Side-chain substitutions in a minibinder against a bacterial CENP-V/GFA domain protein

The binder covered a surface of the bacterial CENP-V/GFA domain-containing protein made largely of loops, together with neighboring strands, short helical segments and the extended C-terminal tail. Charged and polar side chains were interspersed there with leucine, isoleucine and proline. All structures and binding effects described here were inferred by computation, and none was observed experimentally.

Target sequence: MKTETGSCHCGAVKFEVDLEDGYQNVRRCNCSLCSRKGAIMAGVPLDRLRVTKGEDKLSLYQWNTRIAKHYFCSVCGIYTHHQRRSVPTEYGFNVACIHGVDLAAIGPVGASNGASQSLAPADPVPEQ

Starting sequence of the 94-residue binder: GSKGYRFVANPFAIKEGDNWKVIAILDMRRGSHRVVQQFVLESIAYSEREARRKLREFVRLGRKLRSRRDMRRIARALKRLGFEVVYVKKPKRR

Predicted structure:
């Protein structure tokens, strides 16, 4: 297992990610948000990614079911990571944020499908 | 909420094959977006009717989520209803 470090563009947000065997689940998500961001994401379990600087500088965006949590730097706007909707025990992280990454050498890029049938409650739980 | 914390309960179900995965996320948040404690629970439902029933039960329990103590109490109640805790984020020590 190798720990990589990453950051947004401006350096206000930094994180570490523990990679067991290189980048896993390298993908470009096809949902309406992700298609606009264009980020190539890799996946890890939630306990393998740690924000080490600037947690208070992260912005959180959620829509629809609000299960997915999308994080980006509030200073420079760079998308860093998200808690996945369909697999909420995983983070995706933007591989371009990893220091020293060679984007041209990133392996096959898959597509995530957000089209799965879903249910939400008729009466949402009020935020407390 | 307790000491400037907000508490959020997120019910959701997604179809997996012929079954449904019912997802319950309990957040304790500070400020606008910092998640400081989280439970992620999942349950398998074998019909849409069952998935909707489990969602209604989570909504009922989630409305009682008002404190850090409630985070644990509600997670245990969900476990008795057939949910499995699949992830826990604990608050950092001070």
């Amino acid at each position: 297992m190798k720990t990589e470090t990453g950051s947004c563009h401006c350096g206000a947000v930094k994180f570490e990610v523990d990679l067991e065997d290189g980048y896993q689940n390298v993908r470009r998500c096809n949902c309406s948000l992700c298609s606009r961001k264009g980020a190539i994401m890799a996946g890890v379990p939630l306990d393998r990614l740690r924000v080490t600087k600037g947690e208070d500088k992260l912005s959180l965006y959620q829509w629809n079911t609000r299960i997915a949590k999308h994080y980006f730097c509030s200073v420079c706007g760079i998308y860093t990571h998200h808690q996945r909707r369909s697999v909420p025990t995983e983070y995706g992280f933007n591989v371009a944020c990893i220091h020293g990454v060679d984007l041209a050498a990133i392996g096959p890029v898959g597509a995530s499908n957000g089209a799965s049938q879903s249910l939400a409650p008729a009466d949402p739980v009020p935020e407390q | 909420g307790s000491k400037g914390y907000r508490f959020v309960a997120n019910p959701f179900a997604i179809k997996e094959g012929d079954n449904w995965k019912v997802i319950a996320i309990l957040d304790m948040r500070r400020g606008s977006h910092r998640v400081v404690q989280q439970f992620v629970l999942e349950s398998i439902a074998y019909s849409e009717r069952e998935a909707r029933r489990k969602l209604r039960e989570f909504v009922r329990l989630g409305r009682k989520l008002r404190s850090r103590r409630d985070m644990r109490r509600i997670a245990r109640a969900l476990k008795r209803l057939g949910f499995e805790v699949v992830y826990v984020k604990k608050p950092k020590r001070r």

In the starting model, the binder's first strand ran along the target's tail, making backbone hydrogen bonds with Q117, L119 and Q128, while its first helix lay against target L119, P121 and V125. The other strands reached target residues including I67, K69 and P88. Each variant was made from, and compared with, the best design so far, called the baseline. Substitutions always refer to the binder.

The first variant combined R34->L in the third strand with Y87->F in the fourth, and was predicted to be neutral. Leucine stayed against target E55 but gave up arginine's salt bridge, while phenylalanine preserved tyrosine's contact with target L46. Neither the charge nor the hydroxyl appeared essential, although opposing effects could have canceled. The baseline was unchanged.

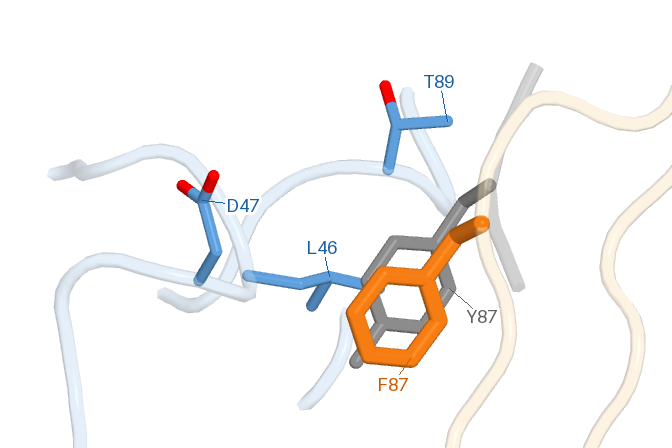
Y87->F beside target L46, D47 and T89, with the old side chain gray, the new one orange and target residues blue, as in all the close-ups. Each close-up shows one of several predicted models, with close polar atoms joined by dashes; a bond that most other predictions lack is treated as absent in the text.

R34->I, made alone, was predicted to be beneficial and became the baseline. Isoleucine also kept the contact with target E55 without the salt bridge, and binder N10 gained a contact with target R66. The contacts did not clearly explain the gain. Isoleucine branches at its β-carbon and generally favors strands, so it may have steadied the binder's sheet.

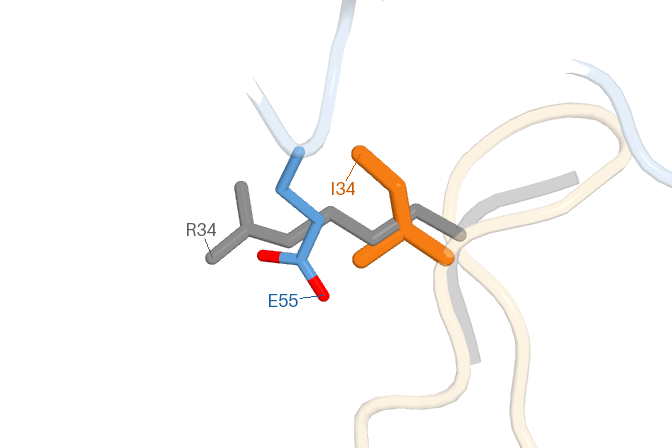
R34->I beside target E55.

In the first strand, N10->I was predicted to be strongly deleterious. Asparagine had rested against target R66 and I67, whereas the variant could not be placed reliably on the target and was discarded. A small amide able to form hydrogen bonds probably suited this partly polar loop better than a branched hydrocarbon.

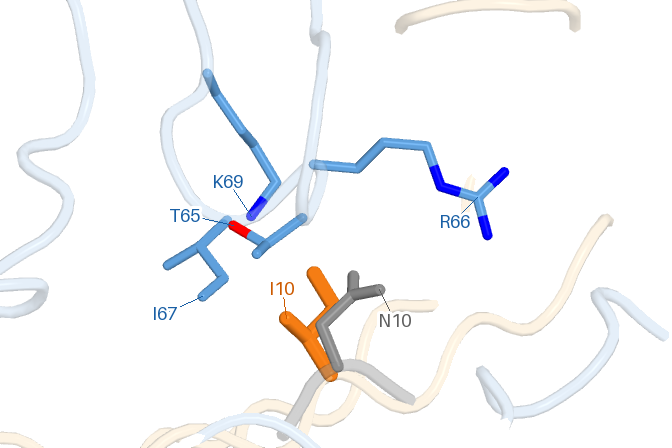
N10->I with target T65, R66, I67 and K69.

The next variant paired F12->E in the first strand with V40->I in the third, and the prediction was strongly beneficial. Phenylalanine had lain among target T65, I67, R85 and S118. Glutamate retained those neighbors while adding hydrogen bonds to T65 and S118 and a salt bridge to R85, as suits a carboxylate surrounded by hydroxyls and a positive charge. At position 40, the larger isoleucine extended valine's contact with target P88 to T89. Binder N10 also gained a hydrogen bond to target R66. This comparison could not divide the credit, and both substitutions entered the baseline.

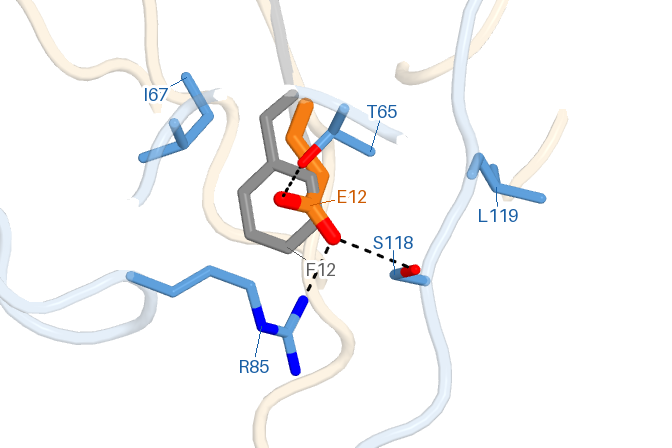
F12->E among target T65, I67, R85, S118 and L119.

R52->W, in the first helix, was predicted to be strongly deleterious and was not kept. Arginine had lain against target L119, and tryptophan touched A120 as well. However, binder L55 lost its own contact with A120, and binder N10 lost its hydrogen bonds to target R66. The rigid indole may have disturbed the seating of the tail, or the positive charge may have been missed.

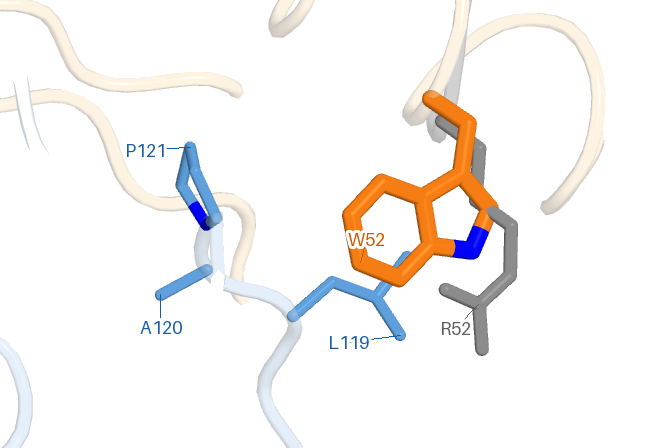
R52->W near target L119, A120 and P121.

The single substitution E12->I was predicted to be deleterious, so glutamate stayed. Isoleucine still touched target T65, I67, R85 and S118, but could form neither the hydrogen bonds nor the salt bridge. Because binder I40 remained in place, the comparison isolated position 12 and suggested that the polar interactions mattered beyond simply filling the site.

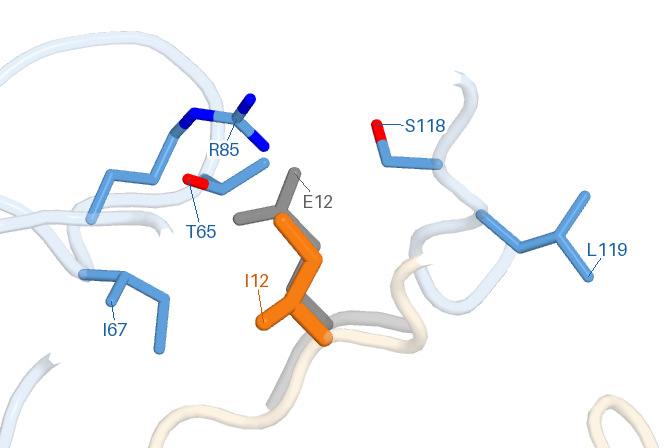
E12->I among target T65, I67, R85, S118 and L119.

Together, R52->Y and F58->L in the first helix were predicted to be strongly deleterious, and neither was retained. Tyrosine kept arginine's contact with target L119, while leucine lost phenylalanine's marginal contact with target V125. Such small differences explained little. The result was consistent with an uncharged aromatic being unsuitable at position 52, but shrinking F58 could also have loosened the binder's own fold.

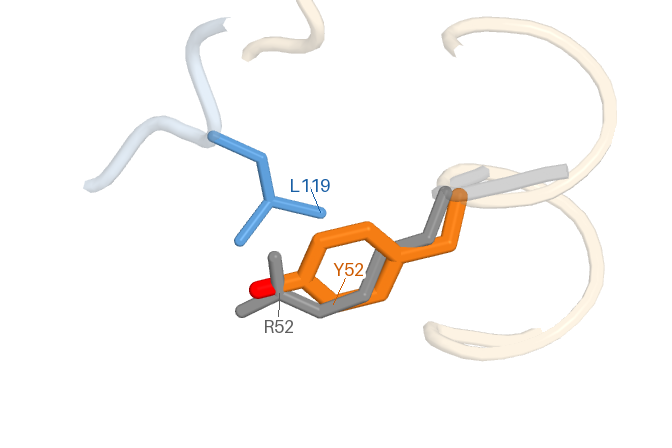
R52->Y beside target L119.

A variant carrying E12->S, R52->L, V59->L and L65->D was predicted to be deleterious and was set aside. The short serine bonded to the backbone of target T65 but no longer reached R85 or S118. In the helix, L52 maintained the contact with target L119, and L59 kept P121 but lost V125. In a binder loop, D65 lost leucine's fleeting contact with target Q128. The missing glutamate was a plausible cause, though the other substitutions could have contributed.

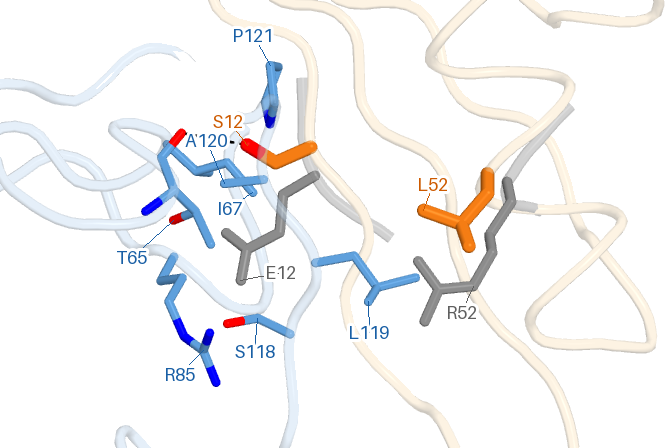
E12->S and R52->L with target T65, I67, R85, S118, L119, A120 and P121.

For K21->L in the second strand combined with Y87->R, the predicted effect was strongly deleterious. Lysine had donated a hydrogen bond to the backbone of target S86, which a leucine side chain cannot do, and tyrosine had covered target L46, a nonpolar partner for a charged arginine. No dependable model of the complex emerged, so the responsible substitution remained unknown. The baseline stood.

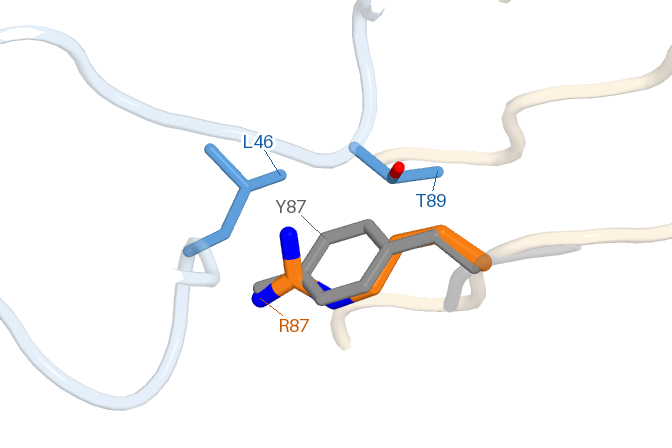
Y87->R near target L46 and T89.

The combination of I14->Y, I25->F, S32->Y and E48->L was predicted to be strongly deleterious and was dropped. In the baseline, strand residue I14 met target R85 and S86, strand residue I25 met target I67, loop residue S32 grazed target L60, and helix residue E48 lay against target L119. The variant had no well-defined binding position. The added aromatic rings might have crowded the interface, but no single substitution could be blamed.

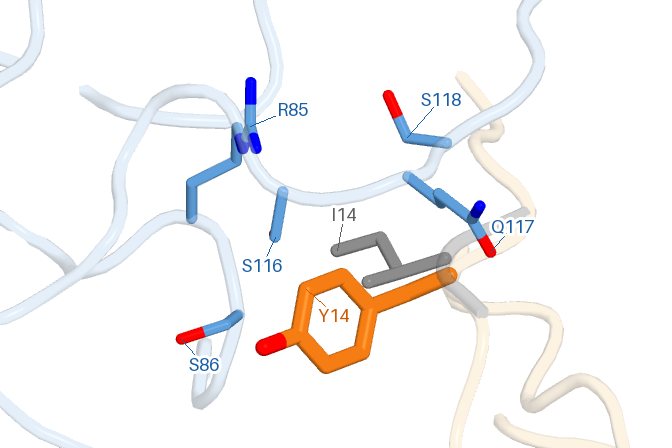
I14->Y with target R85, S86, S116, Q117 and S118.

R52->K was predicted to be neutral, leaving arginine in the baseline. Lysine preserved the contact with target L119. Elsewhere, binder L55 reached target P121 and binder R63 formed a salt bridge with target D123, without a net benefit. Arginine and lysine both offer a flexible hydrocarbon stem and a positive tip, a combination absent from the tryptophan, tyrosine and leucine variants. Their outcomes did not distinguish shape from charge.

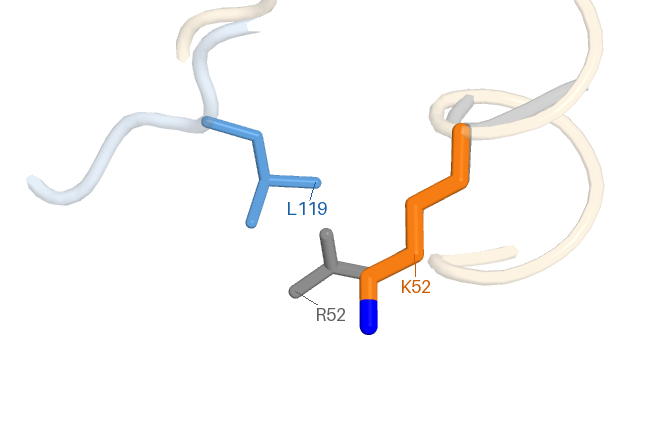
R52->K beside target L119.

When E12->L, K15->M, W20->M and R63->D were made together, the prediction was strongly deleterious, and none was kept. The model gave no trustworthy arrangement of the two proteins. The substitutions removed the carboxylate facing target R85, altered the strand residue paired with target Q117, and took away the tryptophan ring spanning target Q117 to L119. They also put a negative charge where binder R63 had brushed the acidic tail near D123. Any of these could have contributed.

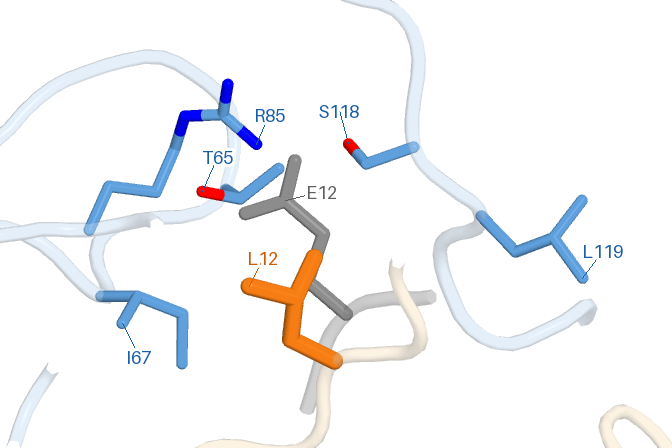
E12->L among target T65, I67, R85, S118 and L119.

In the first helix, E48->N was predicted to be neutral and was not adopted. The shorter asparagine only skimmed target L119, against which glutamate had rested. Hydrogen bonds from binder N10 to target R66 and from binder Q38 to target Q83 also disappeared. Neither these bonds nor the charge at position 48 therefore seemed indispensable.

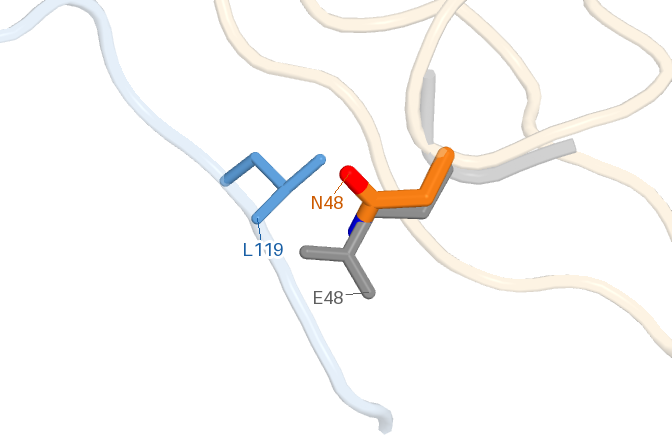
E48->N beside target L119.

P11->Q in the first strand, with L55->F in the first helix, was predicted to be deleterious, and the baseline remained. Proline had touched target P121, whereas glutamine made only glancing contact with T65 and I67. Phenylalanine failed to maintain leucine's contacts with target L119 and A120. Binder R6 also lost its salt bridge to target E127, and binder A9 lost target V125. The larger side chains may have displaced the tail, although their effects were not separated.

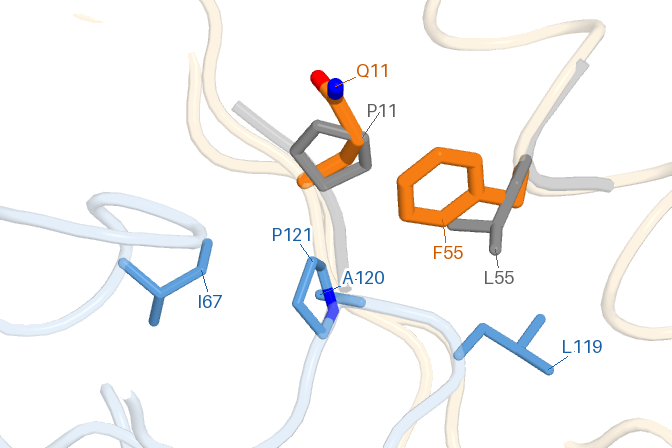
L55->F and P11->Q with target I67, L119, A120 and P121.

The variant containing P11->A, S32->K, Q38->M and E84->K was predicted to be beneficial, and all four substitutions passed into the baseline. Alanine lightly touched target T65, I67 and P121, and lysine 32, like serine, only grazed L60. In the third strand, methionine traded the hydrogen bond to target Q83 for slight contacts with L46, K69 and Q83. Position 84, in the fourth strand, remained without a steady partner. Binder L55 reached target P121 and binder R63 paired with target D123, but both had done so in the neutral R52->K variant. The contacts thus left the gain unexplained. Relieving proline's constraint on the strand or raising the binder's positive charge might have helped.

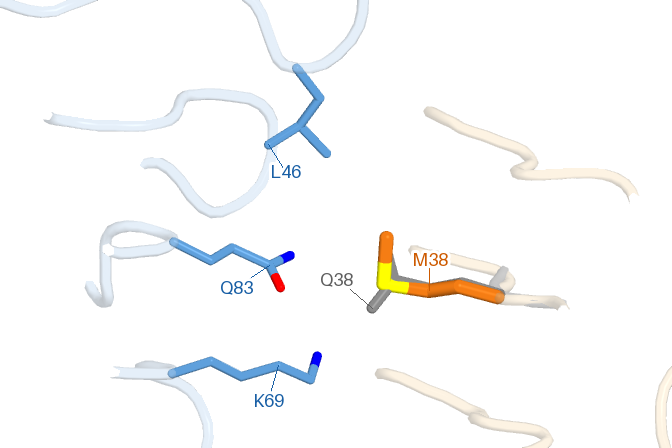
Q38->M near target L46, K69 and Q83.

H33->R, in a binder loop, was predicted to be neutral and was not carried forward. Histidine had made hydrogen bonds to the backbone of target E55 and L58 and touched D56, L58 and L60. Arginine retained the bond to L58 and the contact with L60, while binder I34 picked up D56. This site apparently accommodated either hydrogen-bond donor.

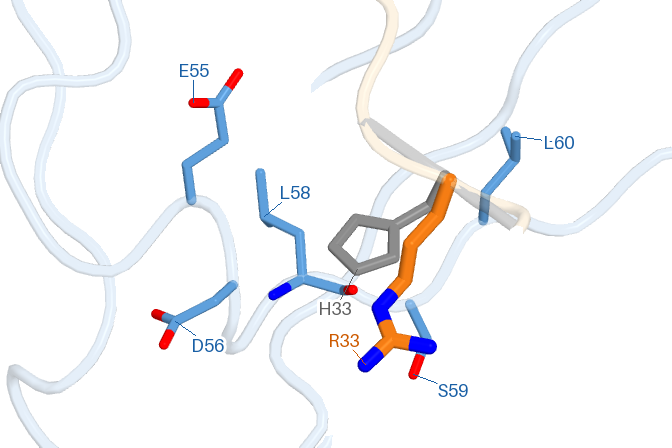
H33->R with target E55, D56, L58, S59 and L60.

The best design overall carried P11->A, F12->E, S32->K, R34->I, Q38->M, V40->I and E84->K. It was predicted to be a large improvement on the starting design, and its interface was modelled with confidence.

Final binder sequence: GSKGYRFVANAEAIKEGDNWKVIAILDMRRGKHIVVQMFILESIAYSEREARRKLREFVRLGRKLRSRRDMRRIARALKRLGFKVVYVKKPKRR

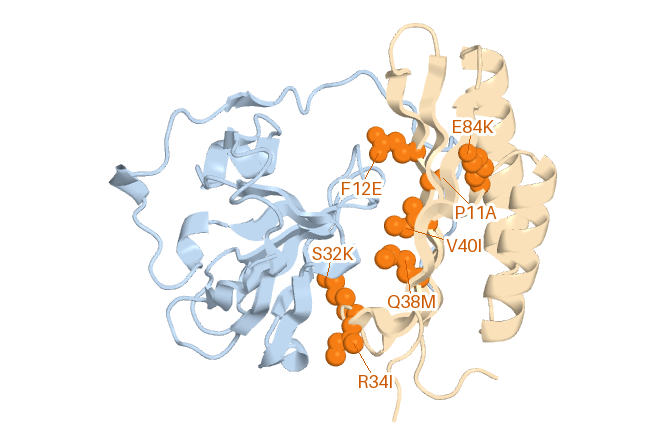
The final complex, with the target pale blue, the binder pale orange and side chains that differ from the start shown as orange spheres.

Against this target, the predictions favored glutamate at binder position 12, where a carboxylate could join target T65, R85 and S118, with asparagine nearby at position 10. They favored isoleucine at position 34 and a long, positive side chain, arginine or lysine, at position 52 beside target L119. Isoleucine at position 40 and alanine at position 11 were supported only in combination with other substitutions. Positions 33 and 48 tolerated the polar alternatives tried.

The modelled interface also rested on backbone pairing of binder A13 and K15 with target L119 and Q117, and on binder W20, L55 and V59 covering the tail. Binder I14, I23 and I25 supplied nonpolar contacts around target I67, R85 and S86, with I23 reaching P88, while binder K21 bonded to the backbone of target S86. None of these positions was varied alone. The predictions argued against hydrophobic replacements at positions 10 and 12 and aromatic rings at position 52, and more tentatively against added bulk at positions 11, 14, 25 and 55.